# Designing a minibinder for a charged face of a VapC toxin

How does a small protein grip a surface crowded with charge? This site, on a VapC family toxin from a type II toxin-antitoxin system of an unclassified Geothrix, mixes arginines, lysines and acidic residues with nonpolar side chains. A binder has to accommodate both kinds of chemistry while competing with water for every polar group.

The target: MKRFLLDSNVCIACLRRKPWALKALAGVSRASVAVSPLTVGELVIGAHLSEDPNRELSKVEEFLRPIQVLPFGREEAYQWAALDAQLRRLGNRIETEDAMIAATALAHEMILVTGNTKHFNRVKGLKVVDWEHHPPKGGSGS

The starting binder, a 90-residue minibinder: GPREIIDEAKEKLDKLISQIENGELDLNQAIDKGSAVYDLLDELEDMGVMDKEYEEVLKKVNKTMAKFFAEELAGEPENPVVVLFRPHLN

Modelled complex:
């Protein structure tokens, strides 16, 4: 079973109910989708900064409730260090938050779902998909 | 302006409700039409216009979409898209 790690922009598109995001979500099972703690933090920061923080936080919490939040512990840190060092050697360093999300995907053998495929394609071994332009097929029935 | 945007959102929402009640929409079509309403509400929100009328349209489209998803995905009640609209089946 394919497993997907959603980046923050994908989650924001879901919260904004963009059609590509809703169609993608309807096409995958709950068990196949996860987020990193970095994504959780970014969504909650956005809620705190909104015009109605309690309302926005409630929306974020409901969205996250059925979704697994993966850890960022020792395994993820080792992956992050290895990929960041490799990117530095190649002169292709990416922002720390992005590298940590990529490391989470690598550590858990997940496909990173992002619209920023050019950015993440620099990371060796990382599988990346852009659900806006390549929606998941929704399993067996098609 | 905001008046034109909210009026268009109401019109699109009324049509969406009618099409759902008449069985005219599949899942993807309902998502497209529901998202068109949400896009207009997003424009109002970006302008800081989140008055009572905005909230009434938002609540109604959420309820409409929640009911639609609950029926269309009845075998998958924990699908994130169902939870996102907070079906009132609880």
């Amino acid at each position: 079973m394919k497993r997907f790690l959603l980046d923050s922009n994908v989650c924001i598109a879901c919260l904004r109910r963009k059609p590509w995001a809703l169609k993608a979500l309807a096409g995958v099972s709950r068990a196949s989708v996860a987020v990193s703690p970095l994504t959780v933090g970014e969504l909650v920061i956005g809620a705190h900064l909104s015009e109605d923080p309690n309302r926005e936080l409630s929306k974020v919490e409901e969205f996250l409730r059925p979704i697994q939040v993966l850890p960022f512990g020792r395994e993820e840190a080792y992956q992050w260090a290895a990929l960041d060092a490799q990117l530095r050697r190649l002169g292709n360093r990416i922002e720390t938050e992005d590298a940590m999300i990529a490391a989470t995907a690598l550590a858990h053998e997940m496909i990173l779902v992002t619209g920023n495929t050019k950015h993440f394609n620099r990371v060796k071994g990382l599988k990346v998909v852009d659900w806006e332009h390549h929606p998941p097929k929704g399993g067996s029935g098609s | 302006g905001p008046r034109e945007i909210i009026d268009e959102a109401k019109e699109k929402l009324d049509k969406l409700i009618s099409q759902i009640e008449n069985g005219e929409l599949d899942l993807n079509q309902a998502i497209d039409k529901g998202s068109a309403v949400y896009d207009l509400l997003d424009e109002l929100e970006d302008m800081g216009v989140m008055d009572k009328e905005y909230e009434e349209v938002l609540k109604k489209v959420n309820k409409t979409m929640a009911k639609f998803f609950a029926e269309e995905l009845a075998g998958e009640p924990e699908n994130p898209v169902v939870v996102l609209f907070r079906p009132h089946l609880n």

All structures and outcomes here come from computational prediction of the interface, not from measurement. Each round makes swaps in the binder and compares the result with the parent sequence, the best design up to that point.

## Round 1

Would methionine 50 to asparagine with glutamate 78 to tyrosine improve predicted binding? No, it is a lateral change. Tyr78 gives up a loop salt bridge to the target's Arg30, and Asn50 loses a faint touch on target Glu51. Bridges to target Arg16 and Lys18 also go, so the contacts do not explain the tie. The parent sequence stays.

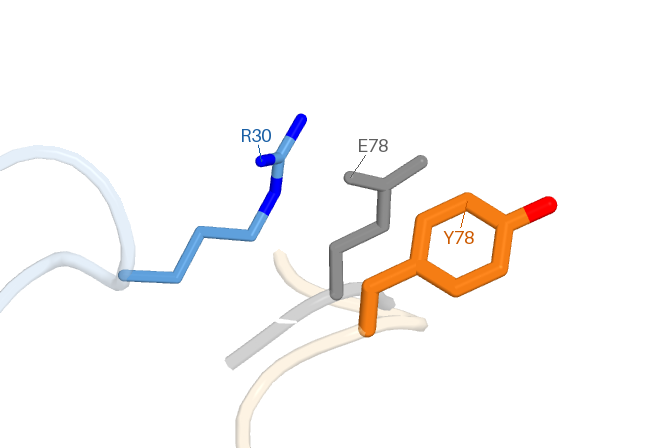
Glutamate 78 to tyrosine beside target Arg30, with the old side chain gray, the new one orange and the target blue. Only one of the repeated predictions is pictured each time, with dashes for its possible hydrogen bonds; a bond that most other predictions lack is treated as absent in the text.

## Round 2

With tyrosine 38 to lysine and aspartate 39 to proline, is the modelled binder stronger or weaker? Weaker, with no reliable placement on the target. In the parent's second helix, Tyr38 rests against target Arg17 and Asp39 pairs with target Lys18. Lysine may be repelled here, and proline may disrupt the helix.

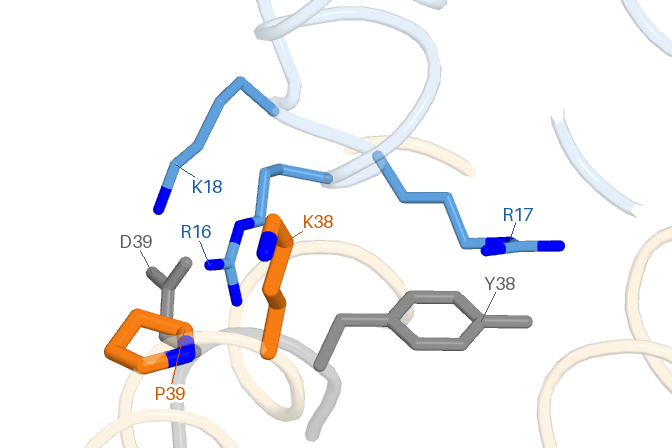
Tyrosine 38 to lysine and aspartate 39 to proline, overlaid on the parent's pose near target Arg16, Arg17 and Lys18.

## Round 3

What affinity change is expected from aspartate 39 to methionine with asparagine 79 to aspartate? None to speak of. The salt bridge to target Lys18 disappears, as does the loop's hydrogen bond to the backbone of target Val28. Neither seems essential, and the parent sequence stands.

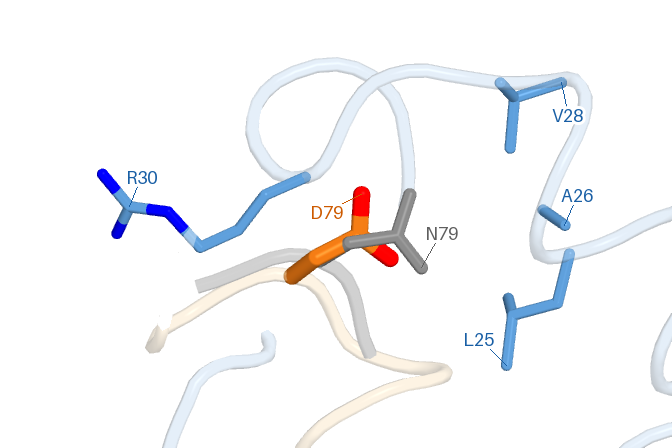
Asparagine 79 to aspartate near target Leu25, Ala26, Val28 and Arg30.

## Round 4

How does aspartate 42 to asparagine with asparagine 79 to alanine look for predicted binding? Very promising: it improves greatly. In the second helix, Asn42 trades salt bridges with target Arg16 and Lys18 for packing on Arg16 and a hydrogen bond to its backbone. Ala79 only grazes target Val28, while binder Leu84 gains packing on target Arg17. A neutral amide may be easier to shield from water than a charge, though neither swap is tested alone. This becomes the parent sequence.

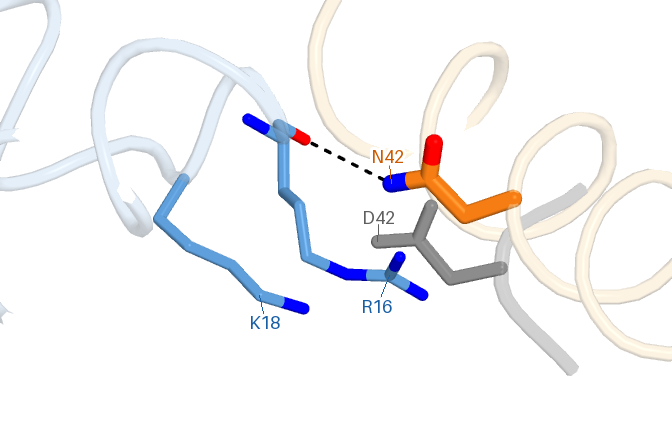
Aspartate 42 to asparagine beside target Arg16 and Lys18.

## Round 5

How does asparagine 28 to glycine with proline 80 to arginine rate in the prediction? Harmful, most likely. Gly28 has no side chain to lay against target Lys23. At the start of the fourth helix, Arg80 only brushes target Leu25, Val28 and Arg30, where proline sits snugly. A positive charge probably suits that patch poorly.

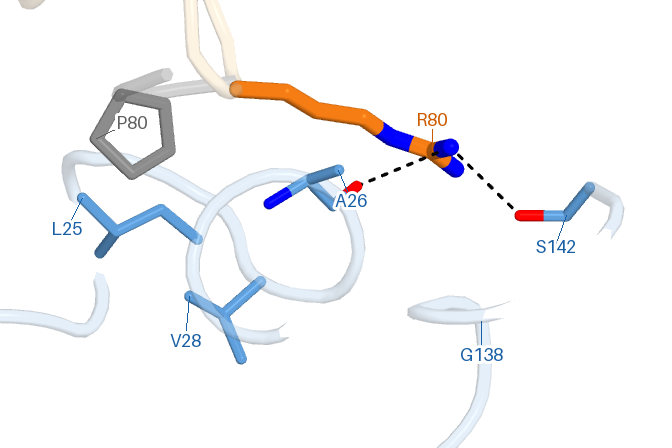
Proline 80 to arginine near target Leu25, Ala26 and Val28, with the old binder overlaid on the new pose.

## Round 6

Is the computed effect of serine 35 to alanine with leucine 84 to alanine positive, negative or null? Negative. Ala35, in the second helix, still meets target Pro19 but has no hydroxyl to bond with the backbone of target Arg17. Ala84, in the fourth, loses leucine's packing on target Cys14, Arg17 and Phe63, along with a backbone hydrogen bond. Either loss could be responsible.

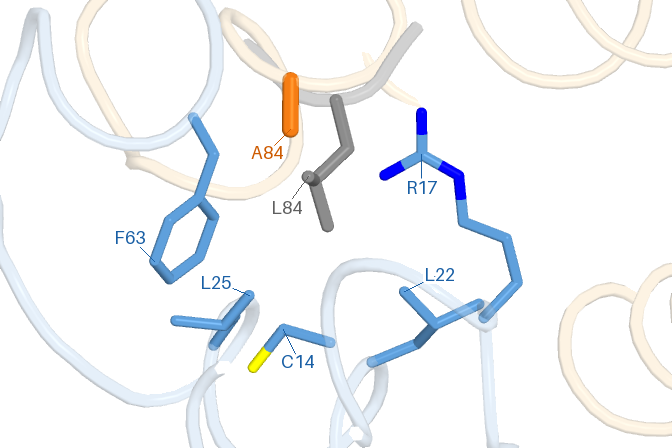
Leucine 84 to alanine among target Cys14, Arg17, Leu22, Leu25 and Phe63.

## Round 7

Would tyrosine 38 to glutamine with arginine 86 to proline improve predicted binding? No, it is a major setback, and no trustworthy pose emerges. The swaps remove the ring that lies on target Arg17 and the arginine that pairs with target Glu62. Proline may also distort the fourth helix.

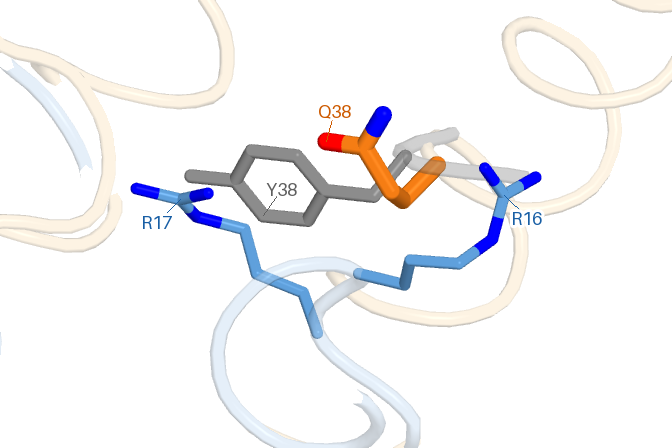
Tyrosine 38 to glutamine near target Arg16 and Arg17.

## Round 8

Do leucine 84 to glutamine and leucine 89 to valine make a stronger or weaker binder in the model? Much weaker. The binder shifts, with Gln84 leaving target Cys14, Arg17 and Phe63 for Arg30 and Pro66. Val89 loses leucine's contact with target Lys59 and Glu62. Together with round 6, this suggests position 84 needs nonpolar bulk, though each test includes another swap.

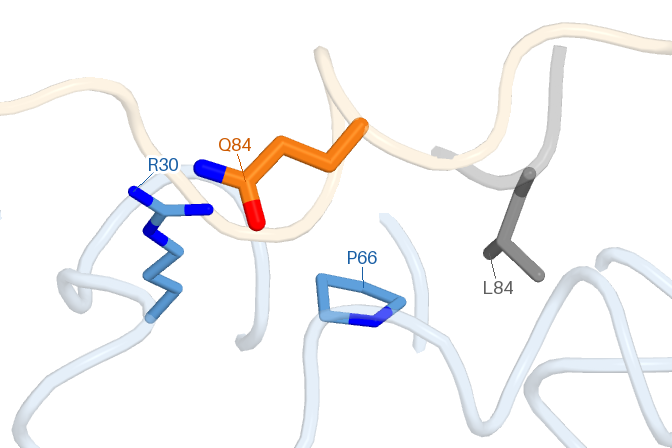
Leucine 84 to glutamine near target Arg30 and Pro66, with the old binder overlaid on the new pose.

## Round 9

What is the expected affinity change for aspartate 46 to lysine with arginine 86 to lysine? A large decrease. Lys46, in the second helix, forfeits a salt bridge to target Arg16. Lys86 keeps its charge yet loses the bridge to target Glu62, while remaining near the like-charged target Arg65. Lysine may lack the reach of arginine's broad tip.

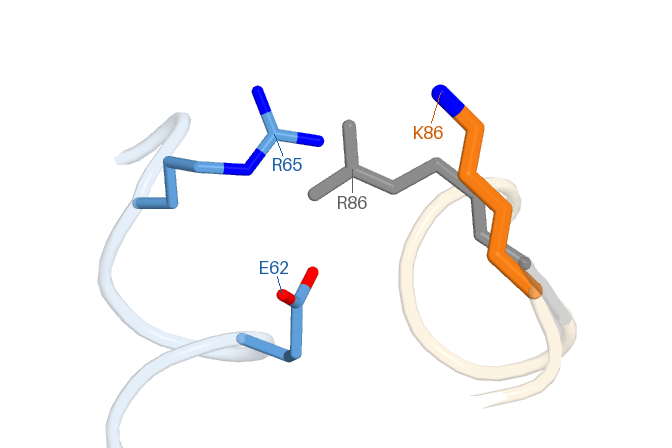
Arginine 86 to lysine beside target Glu62 and Arg65.

## Round 10

How does modelled binding look with serine 35 to tryptophan and glutamate 76 to threonine? Very poor; it deteriorates sharply. Trp35 spreads over target Arg17, Lys18 and Pro19 but loses serine's hydrogen bond, and binder Leu84 stops packing on Arg17. Loop position 76 has no lasting contact either way, so crowding by the large ring is the likelier cause.

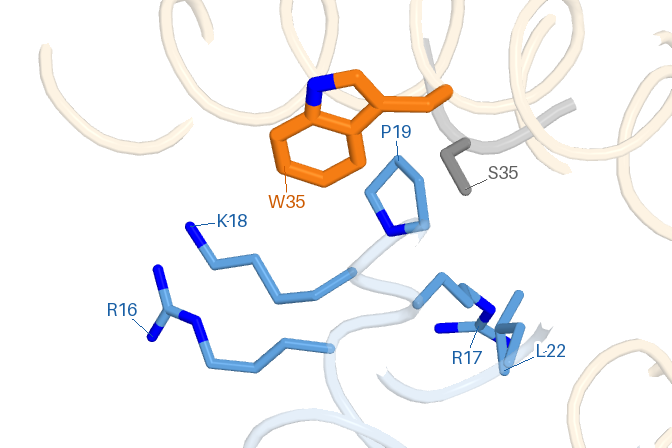
Serine 35 to tryptophan against the target stretch from Arg16 to Pro19.

## Round 11

How does the prediction rate serine 35 to arginine with methionine 50 to isoleucine? Very harmful, most likely, with no dependable pose. The parent's Met50 rests on target Glu51 and Asp52, while Ser35 bonds to the backbone of target Arg17. Arginine plausibly brings too much bulk and positive charge to serine's place.

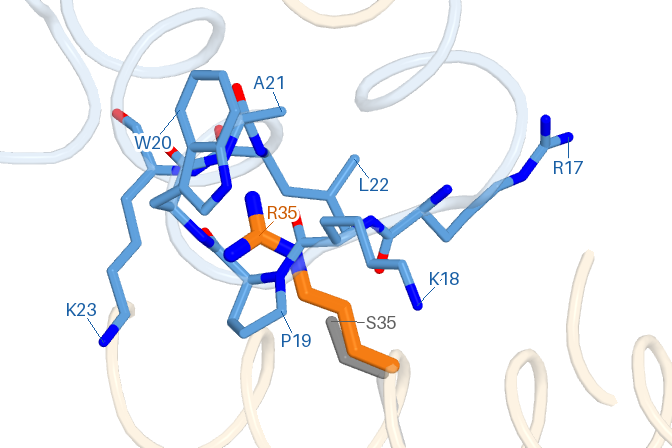
Serine 35 to arginine, overlaid on the parent's pose near target Arg17, Lys18 and Pro19.

## Round 12

Is the predicted effect of glutamate 78 to aspartate with histidine 88 to tyrosine positive, negative or null? Positive. Asp78 skims target Arg30 just as glutamate does, and the fourth helix's Tyr88 lightly touches target Arg17 instead of Glu62. Binder Val81 gains a backbone hydrogen bond with target Leu25, but other contacts go, so the cause is unclear. Both swaps enter the parent sequence.

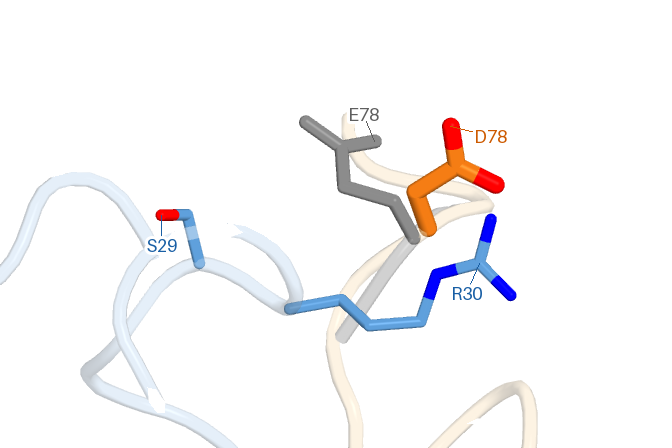
Glutamate 78 to aspartate near target Ser29 and Arg30.

## Round 13

Would glutamate 45 to proline with glutamate 76 to lysine improve computed binding? No, it is a severe setback, leaving the pose uncertain. In the parent, Glu45 pairs with target Lys59 and Glu76 bonds to target Ser140. Proline could bend the second helix, and losing both acids may hurt against such a basic surface.

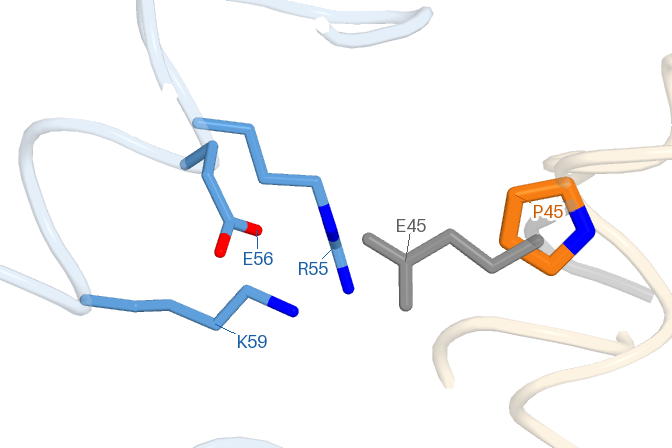
Glutamate 45 to proline, overlaid on the parent's pose near target Arg55, Glu56 and Lys59.

## Round 14

With aspartate 78 to threonine and phenylalanine 85 to leucine, is predicted binding stronger or weaker? Weaker. Thr78 sits closer against target Arg30, but Leu85 hardly reaches target Arg17 and loses Leu22, both of which phenylalanine covers from the fourth helix. The backbone bond from binder Val81 also goes. The flat ring probably spans this surface better.

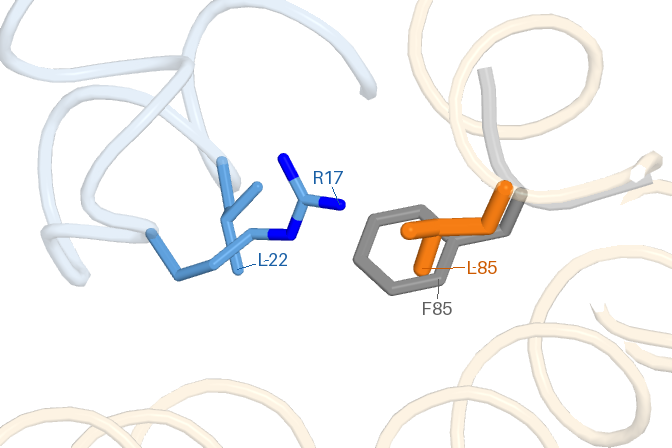
Phenylalanine 85 to leucine beside target Arg17 and Leu22.

## Round 15

What affinity change is expected from methionine 50 to alanine with leucine 58 to glutamine? Essentially none. Ala50 loses most of methionine's contact with target Arg55, and position 58, in the third helix, only grazes the target before and after. This edge seems to contribute little, and the parent sequence is kept.

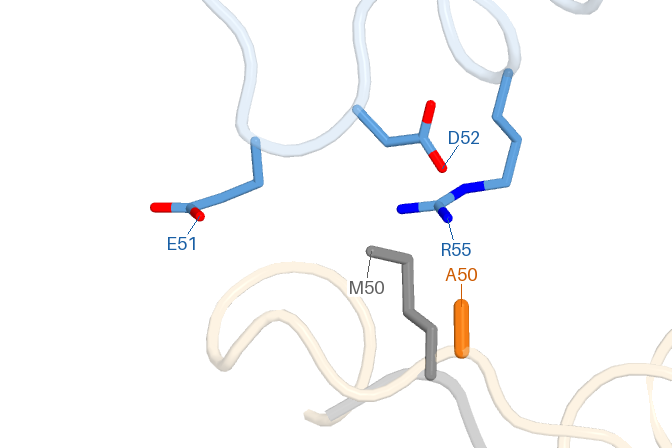
Methionine 50 to alanine near target Glu51, Asp52 and Arg55.

## Round 16

How do isoleucine 31 to arginine and alanine 79 to histidine look for predicted binding? Very poor, with no convincing pose. From the second helix, Ile31 nestles against target Pro19, Leu22 and Lys23, a largely nonpolar spot where arginine is probably unwelcome. Histidine may also crowd the loop beside target Leu25 and Val28.

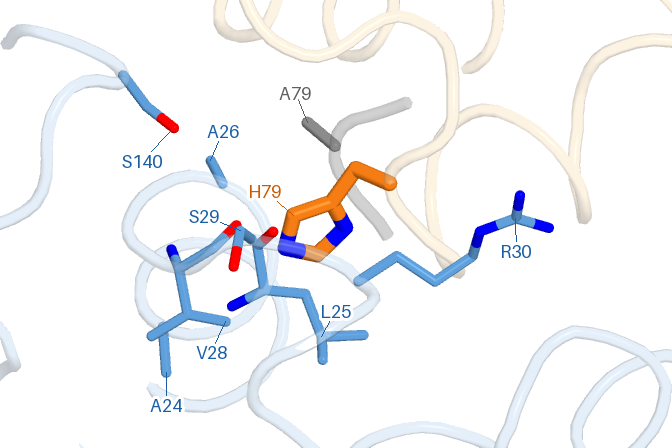
Alanine 79 to histidine, overlaid on the parent's pose near target Leu25, Ala26 and Val28.

## Round 17

How does alanine 79 to asparagine with proline 80 to methionine rate in the model? Beneficial, most likely. The restored Asn79 bonds to the backbone of target Ala26. Met80 extends the packing to target Val33 and Ile67 and forms a backbone hydrogen bond with target Val28, perhaps through the amide hydrogen that proline lacks. Binder Asp78 also settles onto target Arg30. The pair is carried forward, its credit undivided.

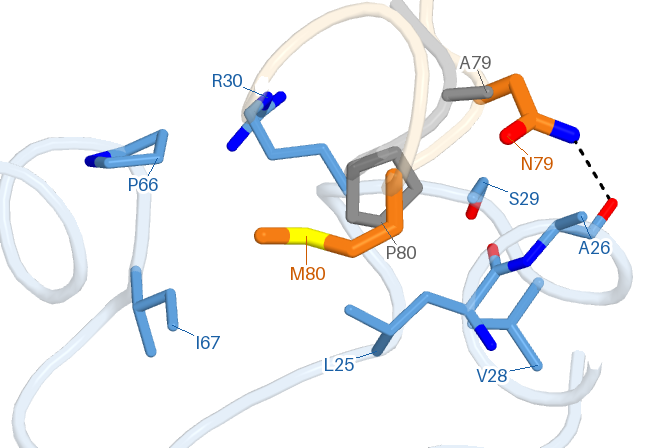
Proline 80 to methionine and alanine 79 to asparagine near target Leu25, Ala26, Val28, Arg30 and Ile67.

## Round 18

Is the computed effect of aspartate 46 to lysine with methionine 80 to alanine positive, negative or null? Null, so the parent sequence stays. Ala80 loses target Val33 and Ile67 but keeps the backbone bond to Val28, suggesting that bond matters more than side-chain length. Lys46 is tolerated despite facing target Arg16. That points toward Lys86 as the trouble in round 9, although the parents differ.

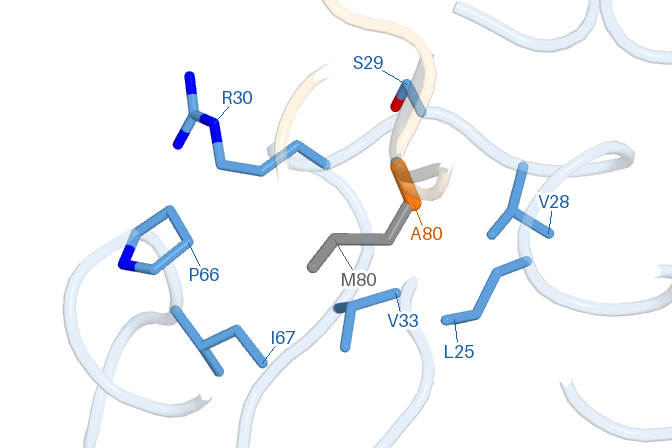
Methionine 80 to alanine among target Leu25, Val28, Arg30, Val33 and Ile67.

## Round 19

Would isoleucine 31 to valine with tyrosine 54 to leucine improve predicted binding? No, it is a sideways step, and the parent sequence remains. Val31 still covers target Pro19, Leu22 and Lys23, so a smaller nonpolar branch appears sufficient. Leu54, in the third helix, loses tyrosine's hydrogen bond and packing with target Arg55 at no evident cost.

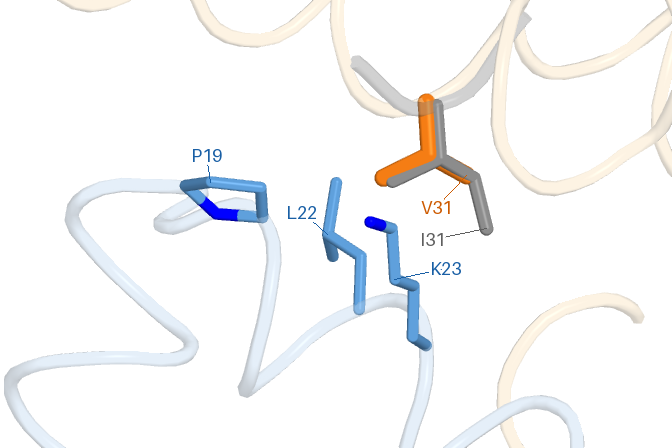
Isoleucine 31 to valine against target Pro19, Leu22 and Lys23.

## What does this target want from a binder?

The best design comes from round 17, with a confidently modelled interface and far better predicted binding than the start. It differs by Asn42, Asp78, Met80 and Tyr88.

Its sequence: GPREIIDEAKEKLDKLISQIENGELDLNQAIDKGSAVYDLLNELEDMGVMDKEYEEVLKKVNKTMAKFFAEELAGEPDNMVVVLFRPYLN

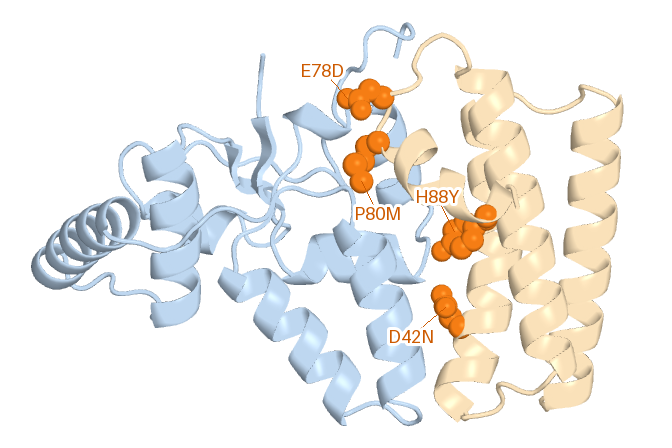
The final complex, with the target pale blue, the binder pale orange and side chains changed from the start as orange spheres.

Since swaps come in pairs, advice on single positions is inference. Along the binder's second helix, the predictions favor isoleucine or valine at 31, Ser35 and Asn42 bonding to the backbone of target Arg17 and Arg16, and Tyr38 lying on Arg17.

Around the fourth helix, they favor Asp78 beside target Arg30, Asn79 by target Ala26, and methionine or alanine at 80 with a backbone bond to target Val28. They also favor Leu84 against target Phe63, Phe85 across target Arg17 and Leu22, and keeping Arg86 and Tyr88.

The models disfavor arginine at 31, 35 or 80, bulk at 35, a small or polar residue at 84, and proline within a helix. The salt bridges from binder positions 39 and 46 appear dispensable, so even on this charged face, the predictions favor close packing and backbone hydrogen bonds over pairing every charge.